A methionine with an arginine beside it marks one strand of this site, placing a greasy side chain next to a positive charge. The target is a Por secretion system C-terminal sorting domain-containing protein from the Chryseobacterium group, possibly a single domain of it, and the binder is a nanobody. All structures and outcomes here are computed, and none has been tested by experiment.

Target sequence: MKNIMKLSLLIGAFLISTSFSAKDGVFSISLGEVTAKTLHFEVSNAQNVSLYLYDDKKGEIYSENTGNREVVEKSYDLSNLTEGNYYLVAESAIKIEKYKVTIGKDGKVVADKTPVSAINKPEYTINKNVVKLKMSNVAGDVKVSIYDTANNTYYSKDNVAKDGLIDLTFDLNPENPETYIINVEKDGDNFSRMISLK

Starting nanobody: QVQLQESGGGLVQPGGSLRLSCAASGSISSFKDAGWYRQAPGKQREPVAISYLYDSSDYAEPVKGRFTISRDNAQNKVYLQMNSLKPEDTAVYYCWLKLSFRRRSSWGQGTQVTVSS

In silico complex, binder last:
Amino acid sequence: MKNIMKLSLLIGAFLISTSFSAKDGVFSISLGEVTAKTLHFEVSNAQNVSLYLYDDKKGEIYSENTGNREVVEKSYDLSNLTEGNYYLVAESAIKIEKYKVTIGKDGKVVADKTPVSAINKPEYTINKNVVKLKMSNVAGDVKVSIYDTANNTYYSKDNVAKDGLIDLTFDLNPENPETYIINVEKDGDNFSRMISLK
Amino acid sequence: QVQLQESGGGLVQPGGSLRLSCAASGSISSFKDAGWYRQAPGKQREPVAISYLYDSSDYAEPVKGRFTISRDNAQNKVYLQMNSLKPEDTAVYYCWLKLSFRRRSSWGQGTQVTVSS
């Protein structure tokens, strides 16, 4: 009985684990202390998470994907980087988080453990010509634009979150144009989606 | 800087097939969204197919079921398989990449596809 219960629990945990995988992209970042100009951090629930290190002026320095892991530990050696502002960015299907890393004149590396930007990505529901756009845990406003490939704009407005929620519904004309582009801008990030009404 | 090189265009008869290829190069190359746009004479550049990193691909209505986009992230390449080609598919086809943060787009030089009997 005891071994049978352990085996049943393991089988149940395996089945439950596959169900939990349906929530891919809910990662957590734990920044460690910087030692010897090396940034240490851990990514929890690290399933298909893209990691970037970039310079605000020069762009991407390094990128990788975590694959499908529960926990990933990383050490980024920053000793060859010059003075300036850098960003560690973690992105999944559902969110993006950015952490500022500063390298001073003396070469000292300081990493802020609170993200400078944390965005839950827009979620779209498309039913015929009706598009619903939702974003959760939003601080402040987002700019939403809807346009076509001929530069005709059909909507462009700053939308203020209500209790952290952006919840918009658009009834689009399916016959002219047949293709729309919806863009959400927040904190310098743009999230575009092509919408074909058929 | 990321540089894009298309290949695989050419002249083909109606009903034929072509496979376009786009190779991305540069010091660091990682792309999120990749796609193909086209521009026919006298028309604006329009999206044809977009491969999203975290979602299903989208296709323009005139090409659904005939065109298939695919990507090889390890080699920084994106492909467009074009089947059952029609004269109205005649255009210059441009590779497009949306890169890492800032989602800056990069464009290729274009490759001509001509579908003519």
């Amino acid at each position: 009985m005891k071994n049978i219960m352990k085996l049943s629990l393991l089988i149940g945990a395996f089945l439950i684990s596959t169900s939990f995988s349906a929530k891919d992209g809910v990662f957590s970042i734990s920044l460690g202390e910087v030692t010897a100009k090396t940034l240490h951090f851990e990514v929890s629930n690290a399933q298909n998470v893209s990691l970037y290190l970039y310079d605000d002026k020069k762009g991407e320095i390094y990128s990788e994907n975590t694959g499908n892991r529960e926990v990933v530990e990383k050490s980024y050696d920053l000793s060859n980087l010059t003075e300036g502002n850098y960003y560690l960015v973690a992105e999944s299907a559902i969110k993006i988080e950015k952490y500022k890393v500063t390298i001073g004149k003396d070469g000292k590396v300081v990493a802020d453990k609170t993200p400078v930007s944390a965005i839950n990505k827009p979620e779209y529901t498309i039913n015929k010509n009706v598009v619903k756009l939702k974003m959760s845990n939003v601080a402040g406003d987002v700019k939403v634009s809807i346009y076509d490939t001929a530069n005709n704009t059909y909507y462009s407005k700053d939308n203020v979150a209500k209790d952290g929620l952006i919840d918009l519904t658009f009834d689009l004309n399916p016959e002219n144009p047949e293709t729309y582009i919806i863009n959400v801008e927040k904190d310098g990030d743009n999230f575009s989606r092509m919408i074909s009404l058929k | 800087q990321v540089q894009l090189q298309e290949s695989g265009g050419g002249l083909v008869q109606p009903g034929g097939s072509l496979r376009l290829s786009c190779a991305a190069s540069g010091s660091i190359s990682s792309f999120k969204d990749a796609g193909w746009y086209r521009q026919a004479p006298g028309k604006q550049r329009e999206p044809v197919a977009i491969s999203y990193l975290y979602d299903s691909s989208d296709y323009a209505e005139p090409v659904k079921g005939r065109f298939t986009i695919s990507r090889d992230n390890a080699q920084n390449k994106v492909y467009l398989q074009m089947n059952s080609l029609k004269p109205e598919d005649t255009a210059v086809y441009y590779c497009w990449l949306k890169l890492s943060f800032r989602r800056r787009s990069s464009w290729g030089q274009g490759t001509q596809v001509t579908v003519s009997s």

Residues are numbered sequentially along each chain, not by an antibody scheme. Each candidate carries one mutation and is compared with the template, the best design up to that point.

## Candidate 1: position 53

In the binder's CDR2, leucine 53 to glutamate replaces a residue that only grazes target Ser50. The candidate comes out behind in the prediction. No reliable pose emerges, and such a light contact does not explain why.

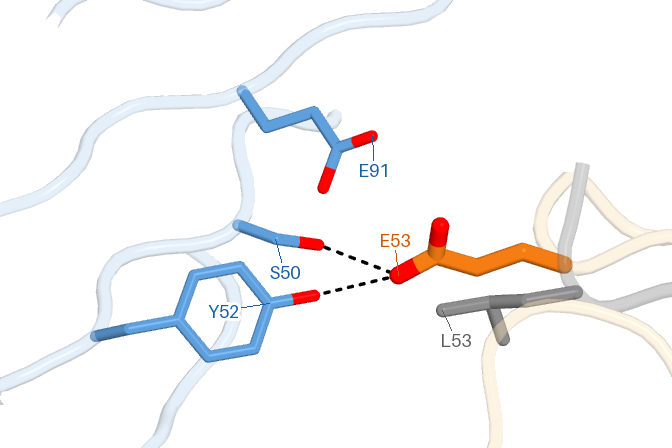
Leucine 53 to glutamate near target Ser50, Tyr52 and Glu91, with the old side chain gray, the new one orange and target residues blue. The close-ups each come from a single predicted structure, whose polar contacts are dashed; the discussion ignores those that don't recur across predictions.

## Candidate 2: position 55

Binder Asp55, also in CDR2, forms a salt bridge with target Arg193. With aspartate 55 to glutamate, the design falls behind in the prediction and cannot be placed confidently. The charge is unchanged, so the extra carbon probably spoils the geometry.

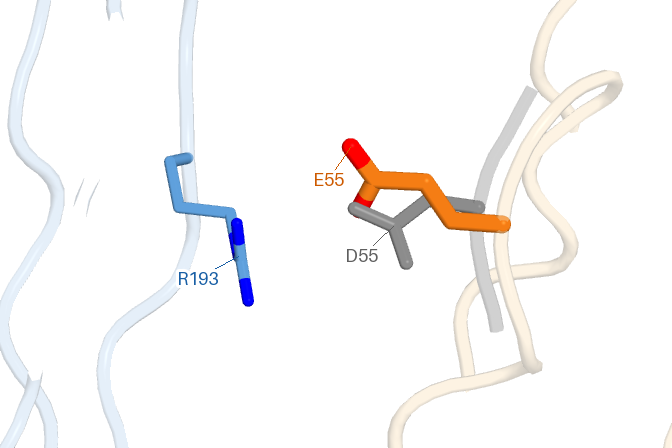
Aspartate 55 to glutamate beside target Arg193.

## Candidate 3: position 30

Serine 30 to tyrosine changes a CDR1 residue that hydrogen bonds to target Ser63. The prediction puts it about level, and the template stays. The ring lies against target Ser63 and Glu64, apparently an even trade for the hydrogen bond.

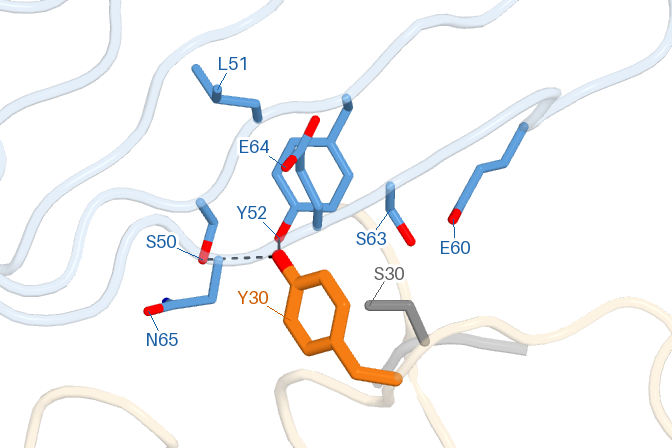
Serine 30 to tyrosine near target Ser63, Glu64 and Asn65.

## Candidate 4: position 58

The binder's CDR2 Asp58 pairs with target Arg193 and rests against Met194. Aspartate 58 to alanine comes out far ahead in the prediction and becomes the template.

Ala58 gives up the salt bridge but still touches the methionine, while binder Glu61 gains hydrogen bonds to target Thr179 and Ser196. A small nonpolar group probably suits the methionine better than a carboxylate, which is costly to strip of water.

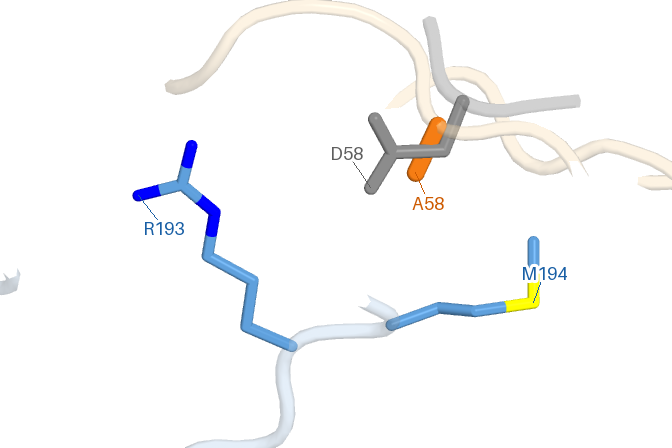
Aspartate 58 to alanine beside target Arg193 and Met194.

## Candidate 5: position 54

Tyrosine 54 to alanine removes a CDR2 ring that contacts target Asn48, Glu91, Ser92 and Ala93. The tyrosine also hydrogen bonds to the target's Ser50 side chain and the backbone of Asn48, Ser50 and Glu91. This candidate lands far behind in the prediction, without a dependable pose. A methyl group presumably leaves too much of that space empty.

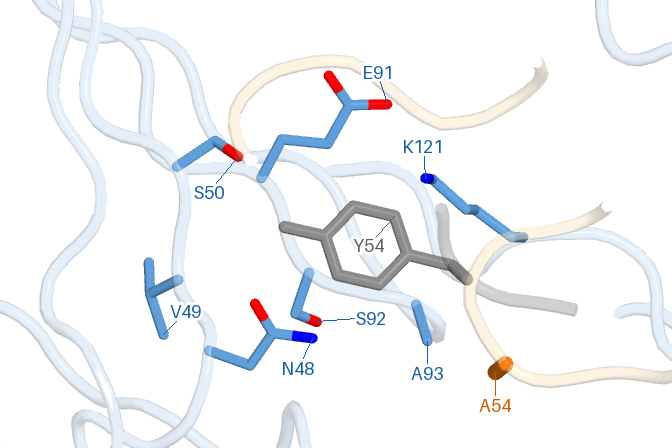
Tyrosine 54 to alanine among target Asn48, Ser50, Glu91 and Ala93.

## Candidate 6: position 58

Alanine 58 to leucine enlarges the binder side chain touching target Met194. In the prediction it ends up far behind. Leucine still reaches the methionine, but binder Tyr52 loses its hydrogen bond to that residue's backbone, and binder Glu61 loses its bonds to target Thr179 and Ser196. The added bulk seems to wedge the surfaces apart.

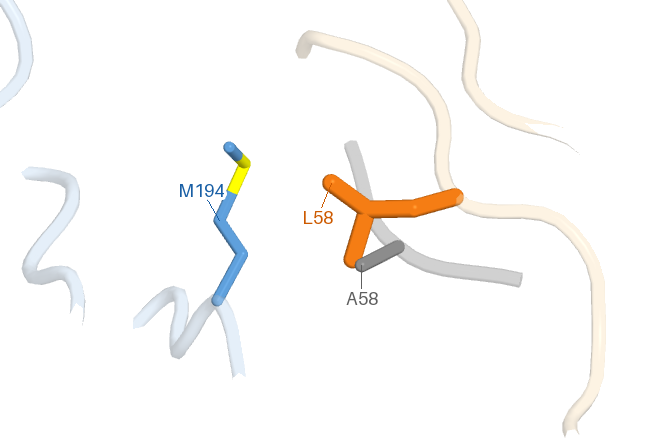
Alanine 58 to leucine beside target Met194.

## Candidate 7: position 102

In the binder's CDR3, Arg102 forms a salt bridge with target Asp189 and a hydrogen bond to the backbone of Asp187, and sits near the positive Lys98. Arginine 102 to tyrosine comes out ahead in the prediction and is carried forward with Ala58.

The ring settles against the target's Tyr52, Tyr54, Val89 and Lys98. Covering this largely hydrophobic patch and removing the repulsion likely outweigh the lost salt bridge.

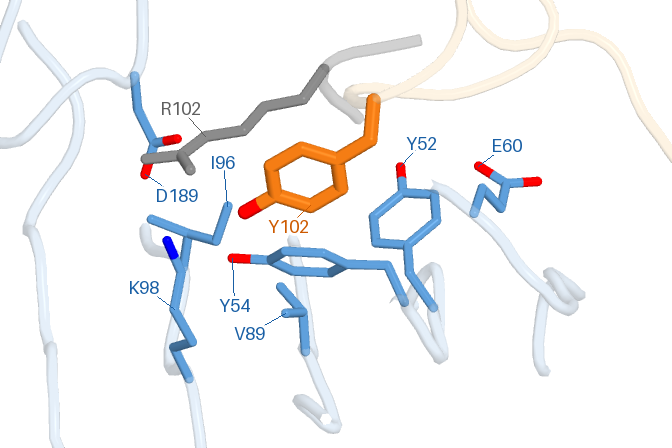
Arginine 102 to tyrosine among target Tyr52, Tyr54, Val89, Lys98 and Asp189.

## Candidate 8: position 52

The binder's own Tyr52, in CDR2, lies along target Arg193 and hydrogen bonds to the backbone of Met194. Tyrosine 52 to isoleucine drops far behind in the prediction, with no trustworthy pose. Isoleucine offers neither a flat ring nor a polar group, and either loss could matter.

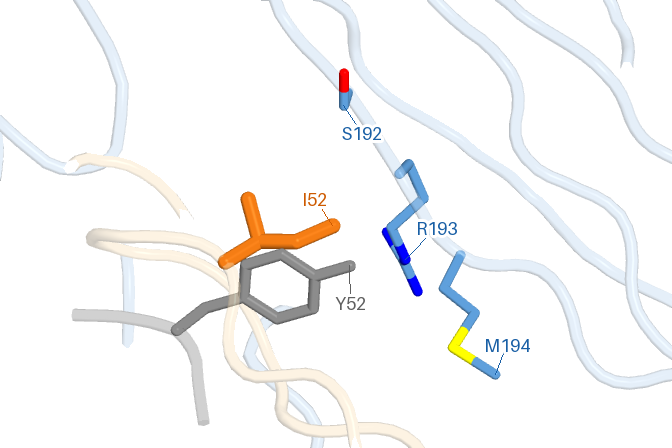
Tyrosine 52 to isoleucine beside target Ser192, Arg193 and Met194.

## Candidate 9: position 54

Tyrosine 54 to phenylalanine removes only the hydroxyl from the binder residue that hydrogen bonds around target Ser50. The two designs come out roughly even in the prediction, so the template keeps tyrosine. The hydrogen bonds vanish, yet the ring still meets target Asn48, Glu91, Ser92 and Ala93. Read alongside alanine, this suggests that the ring does most of the work.

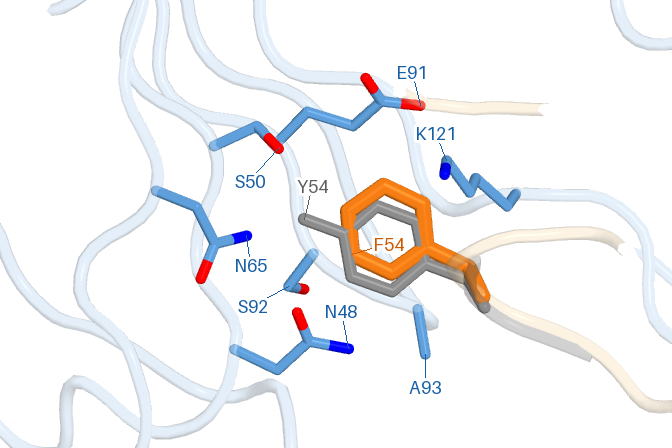
Tyrosine 54 to phenylalanine among target Asn48, Ser50, Glu91 and Ala93.

## Candidate 10: position 101

The binder's CDR3 Phe101 touches target Ile96, Asp189 and Phe191, and its backbone hydrogen bonds to target Tyr52. Phenylalanine 101 to isoleucine makes little difference in the prediction and is not kept. Isoleucine leans on target Tyr52 instead, so this spot may accept different hydrophobic shapes.

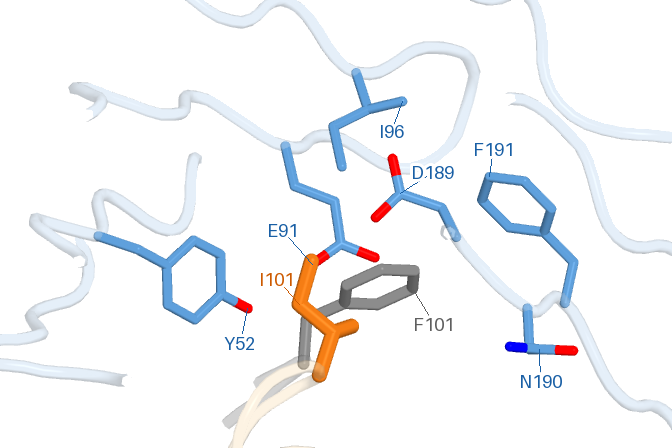
Phenylalanine 101 to isoleucine near target Tyr52, Ile96, Asp189 and Phe191.

## Candidate 11: position 52

Tyrosine 52 to phenylalanine takes the hydroxyl from the binder residue that contacts target Arg193 and bonds to the Met194 backbone. The prediction places it far behind and finds no convincing pose. Since a ring alone fails here, the hydrogen bond is probably important. The same substitution can have very different effects at nearby positions.

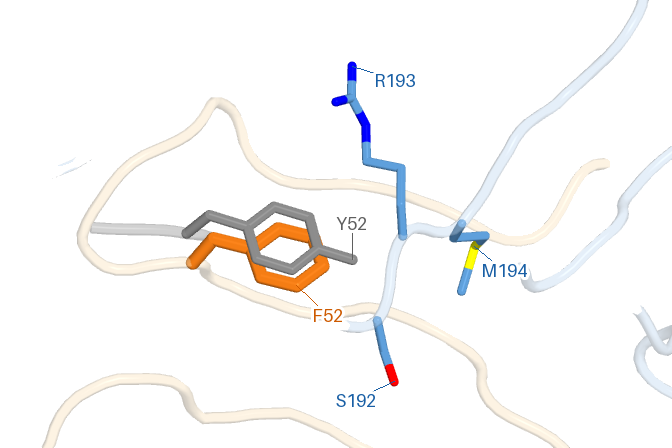
Tyrosine 52 to phenylalanine beside target Arg193 and Met194.

## Candidate 12: position 50

Isoleucine 50 to phenylalanine alters another CDR2 residue resting on target Met194. It comes out far behind in the prediction. The methionine contact survives, but binder Glu61 moves near the like charge of target Glu178, and binder Ser100 loses touch with target Tyr52. The larger ring may push the binder out of register.

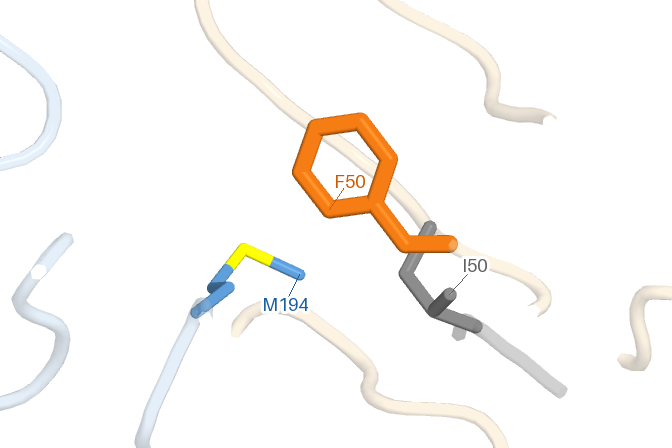
Isoleucine 50 to phenylalanine beside target Met194.

## Candidate 13: position 103

In CDR3, binder Arg103 lies against target Glu60. Arginine 103 to histidine trails the template in the prediction. Histidine contacts target Asn190 instead, and binder Phe101 parts from target Asp189 and Phe191, hinting at an unfavorable rearrangement of the loop.

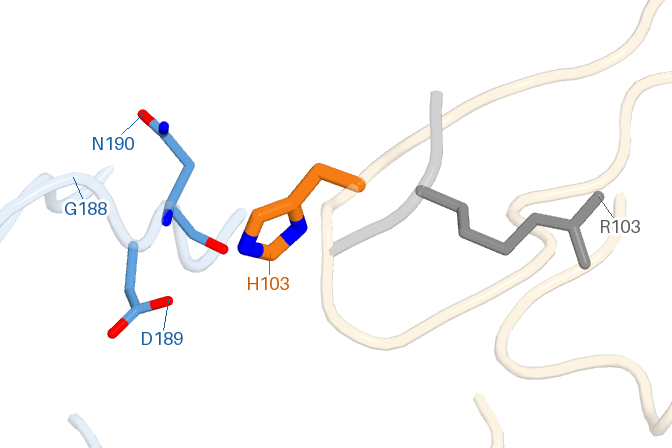
Arginine 103 to histidine near target Asp189 and Asn190, with the old binder laid onto the new pose.

## Candidate 14: position 55

Aspartate 55 to methionine puts a neutral chain where the binder has a salt bridge to target Arg193. The result is far behind in the prediction. Methionine touches the arginine without pairing with its charge, and binder Tyr52 loses contact with it. Together with glutamate, this suggests that both charge and short reach matter.

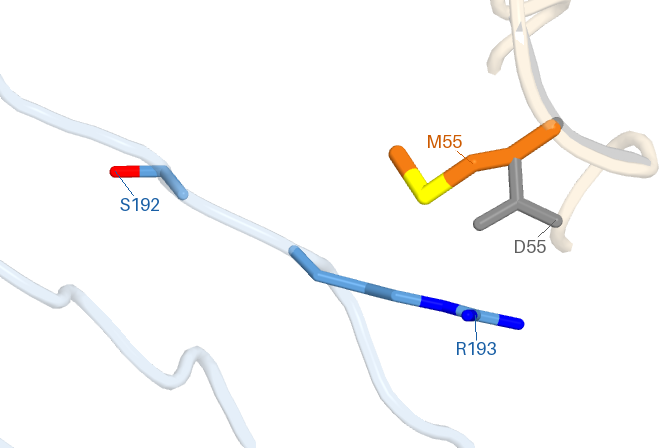
Aspartate 55 to methionine beside target Ser192 and Arg193.

## Candidate 15: position 53

Binder Leu53 now brushes target Asn48, Ser50 and Asn65. Leucine 53 to histidine finishes far behind in the prediction. Histidine adds a hydrogen bond to target Ser50, while binder Tyr54 loses its bond to the target's Asn48 backbone. Both polar replacements do poorly, so leucine may help hold the loop in shape.

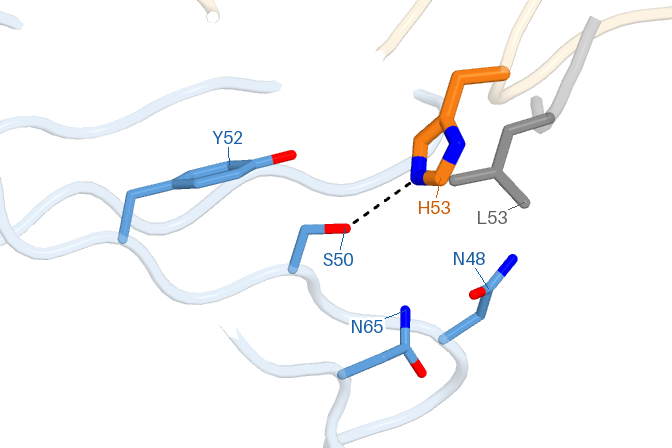
Leucine 53 to histidine near target Asn48, Ser50 and Asn65.

## Candidate 16: position 52

Tyrosine 52 to histidine gives the binder a smaller polar ring at its contact with target Arg193 and Met194. This comes out behind in the prediction. Histidine keeps the arginine contact and the bond to the methionine backbone, which may be why it suffers less than isoleucine or phenylalanine. However, the pose shifts, perhaps to suit its shorter reach, and binder Lys32 loses its salt bridge to target Glu91.

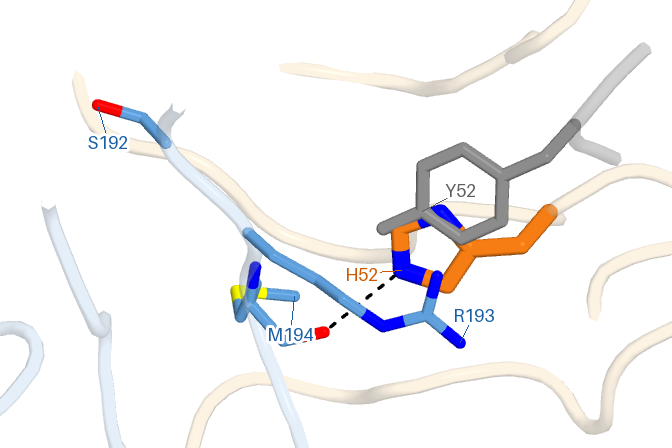
Tyrosine 52 to histidine beside target Arg193 and Met194.

## Candidate 17: position 103

Arginine 103 to serine shortens the binder side chain lying against target Glu60. The candidate moves ahead in the prediction and becomes the template. Serine hardly reaches the glutamate, but binder Leu99 now contacts it, and binder Ser30 meets target Glu64. Histidine brought no benefit, so the gain probably comes from smaller size more than from losing the charge.

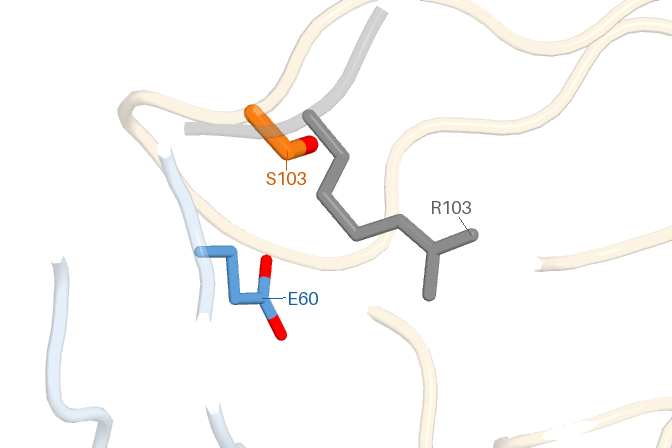
Arginine 103 to serine near target Glu60.

## Candidate 18: position 54

Tyrosine 54 to asparagine puts a short amide in place of the binder ring that contacts target Asn48, Glu91, Ser92 and Ala93. The prediction leaves it far behind, with no credible pose. As with alanine, the missing ring is the likely cause, and a polar group does not compensate.

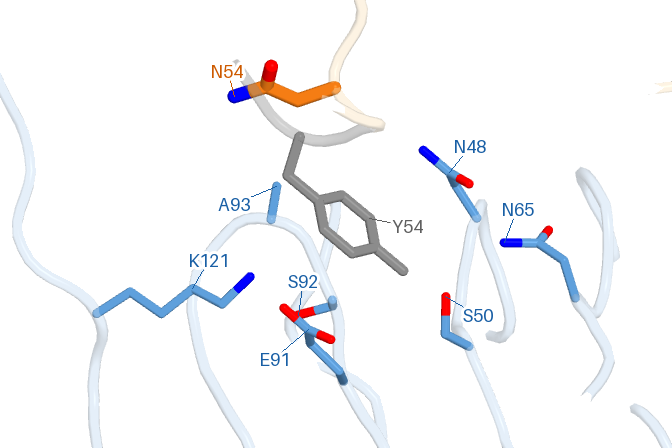
Tyrosine 54 to asparagine near target Asn48, Ser50 and Glu91, with the variant laid onto the earlier design's pose.

## The resulting design

The best design is candidate 17, which combines aspartate 58 to alanine, arginine 102 to tyrosine and arginine 103 to serine. It comes out far ahead of the starting nanobody in the prediction, with a confidently modelled interface.

Final nanobody: QVQLQESGGGLVQPGGSLRLSCAASGSISSFKDAGWYRQAPGKQREPVAISYLYDSSAYAEPVKGRFTISRDNAQNKVYLQMNSLKPEDTAVYYCWLKLSFYSRSSWGQGTQVTVSS

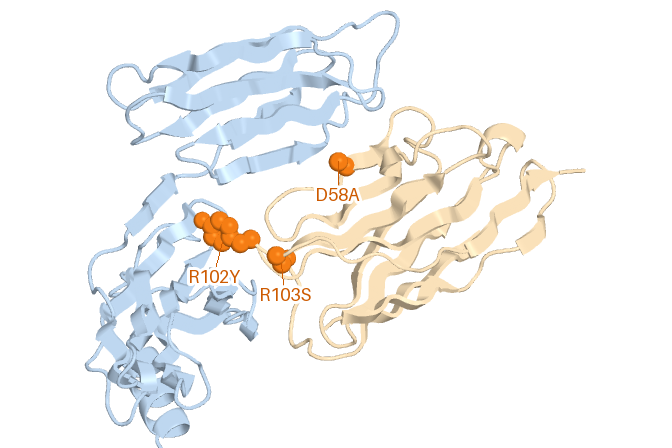
The whole final complex, with the target pale blue, the binder pale orange and the side chains that differ from the start as orange spheres.

## What this target wants

The predictions favor a closely fitted CDR2. Against target Arg193 and Met194, the binder does best with tyrosine at 52 to reach the backbone, aspartate at 55 for the salt bridge, isoleucine at 50 and a small alanine at 58. Binder position 54 needs an aromatic ring, with the hydroxyl optional, and position 53 prefers leucine despite its light contacts.

In CDR3, the predictions favor tyrosine at 102 over the target's Tyr52, Tyr54, Val89 and Lys98, and a small serine at 103. Binder positions 30 and 101 each tolerate the one alternative tried.

The predictions argue against extra bulk beside target Met194, a positive charge beside target Lys98, polar replacements at binder position 53, and losing the ring at 54 or the hydroxyl at 52.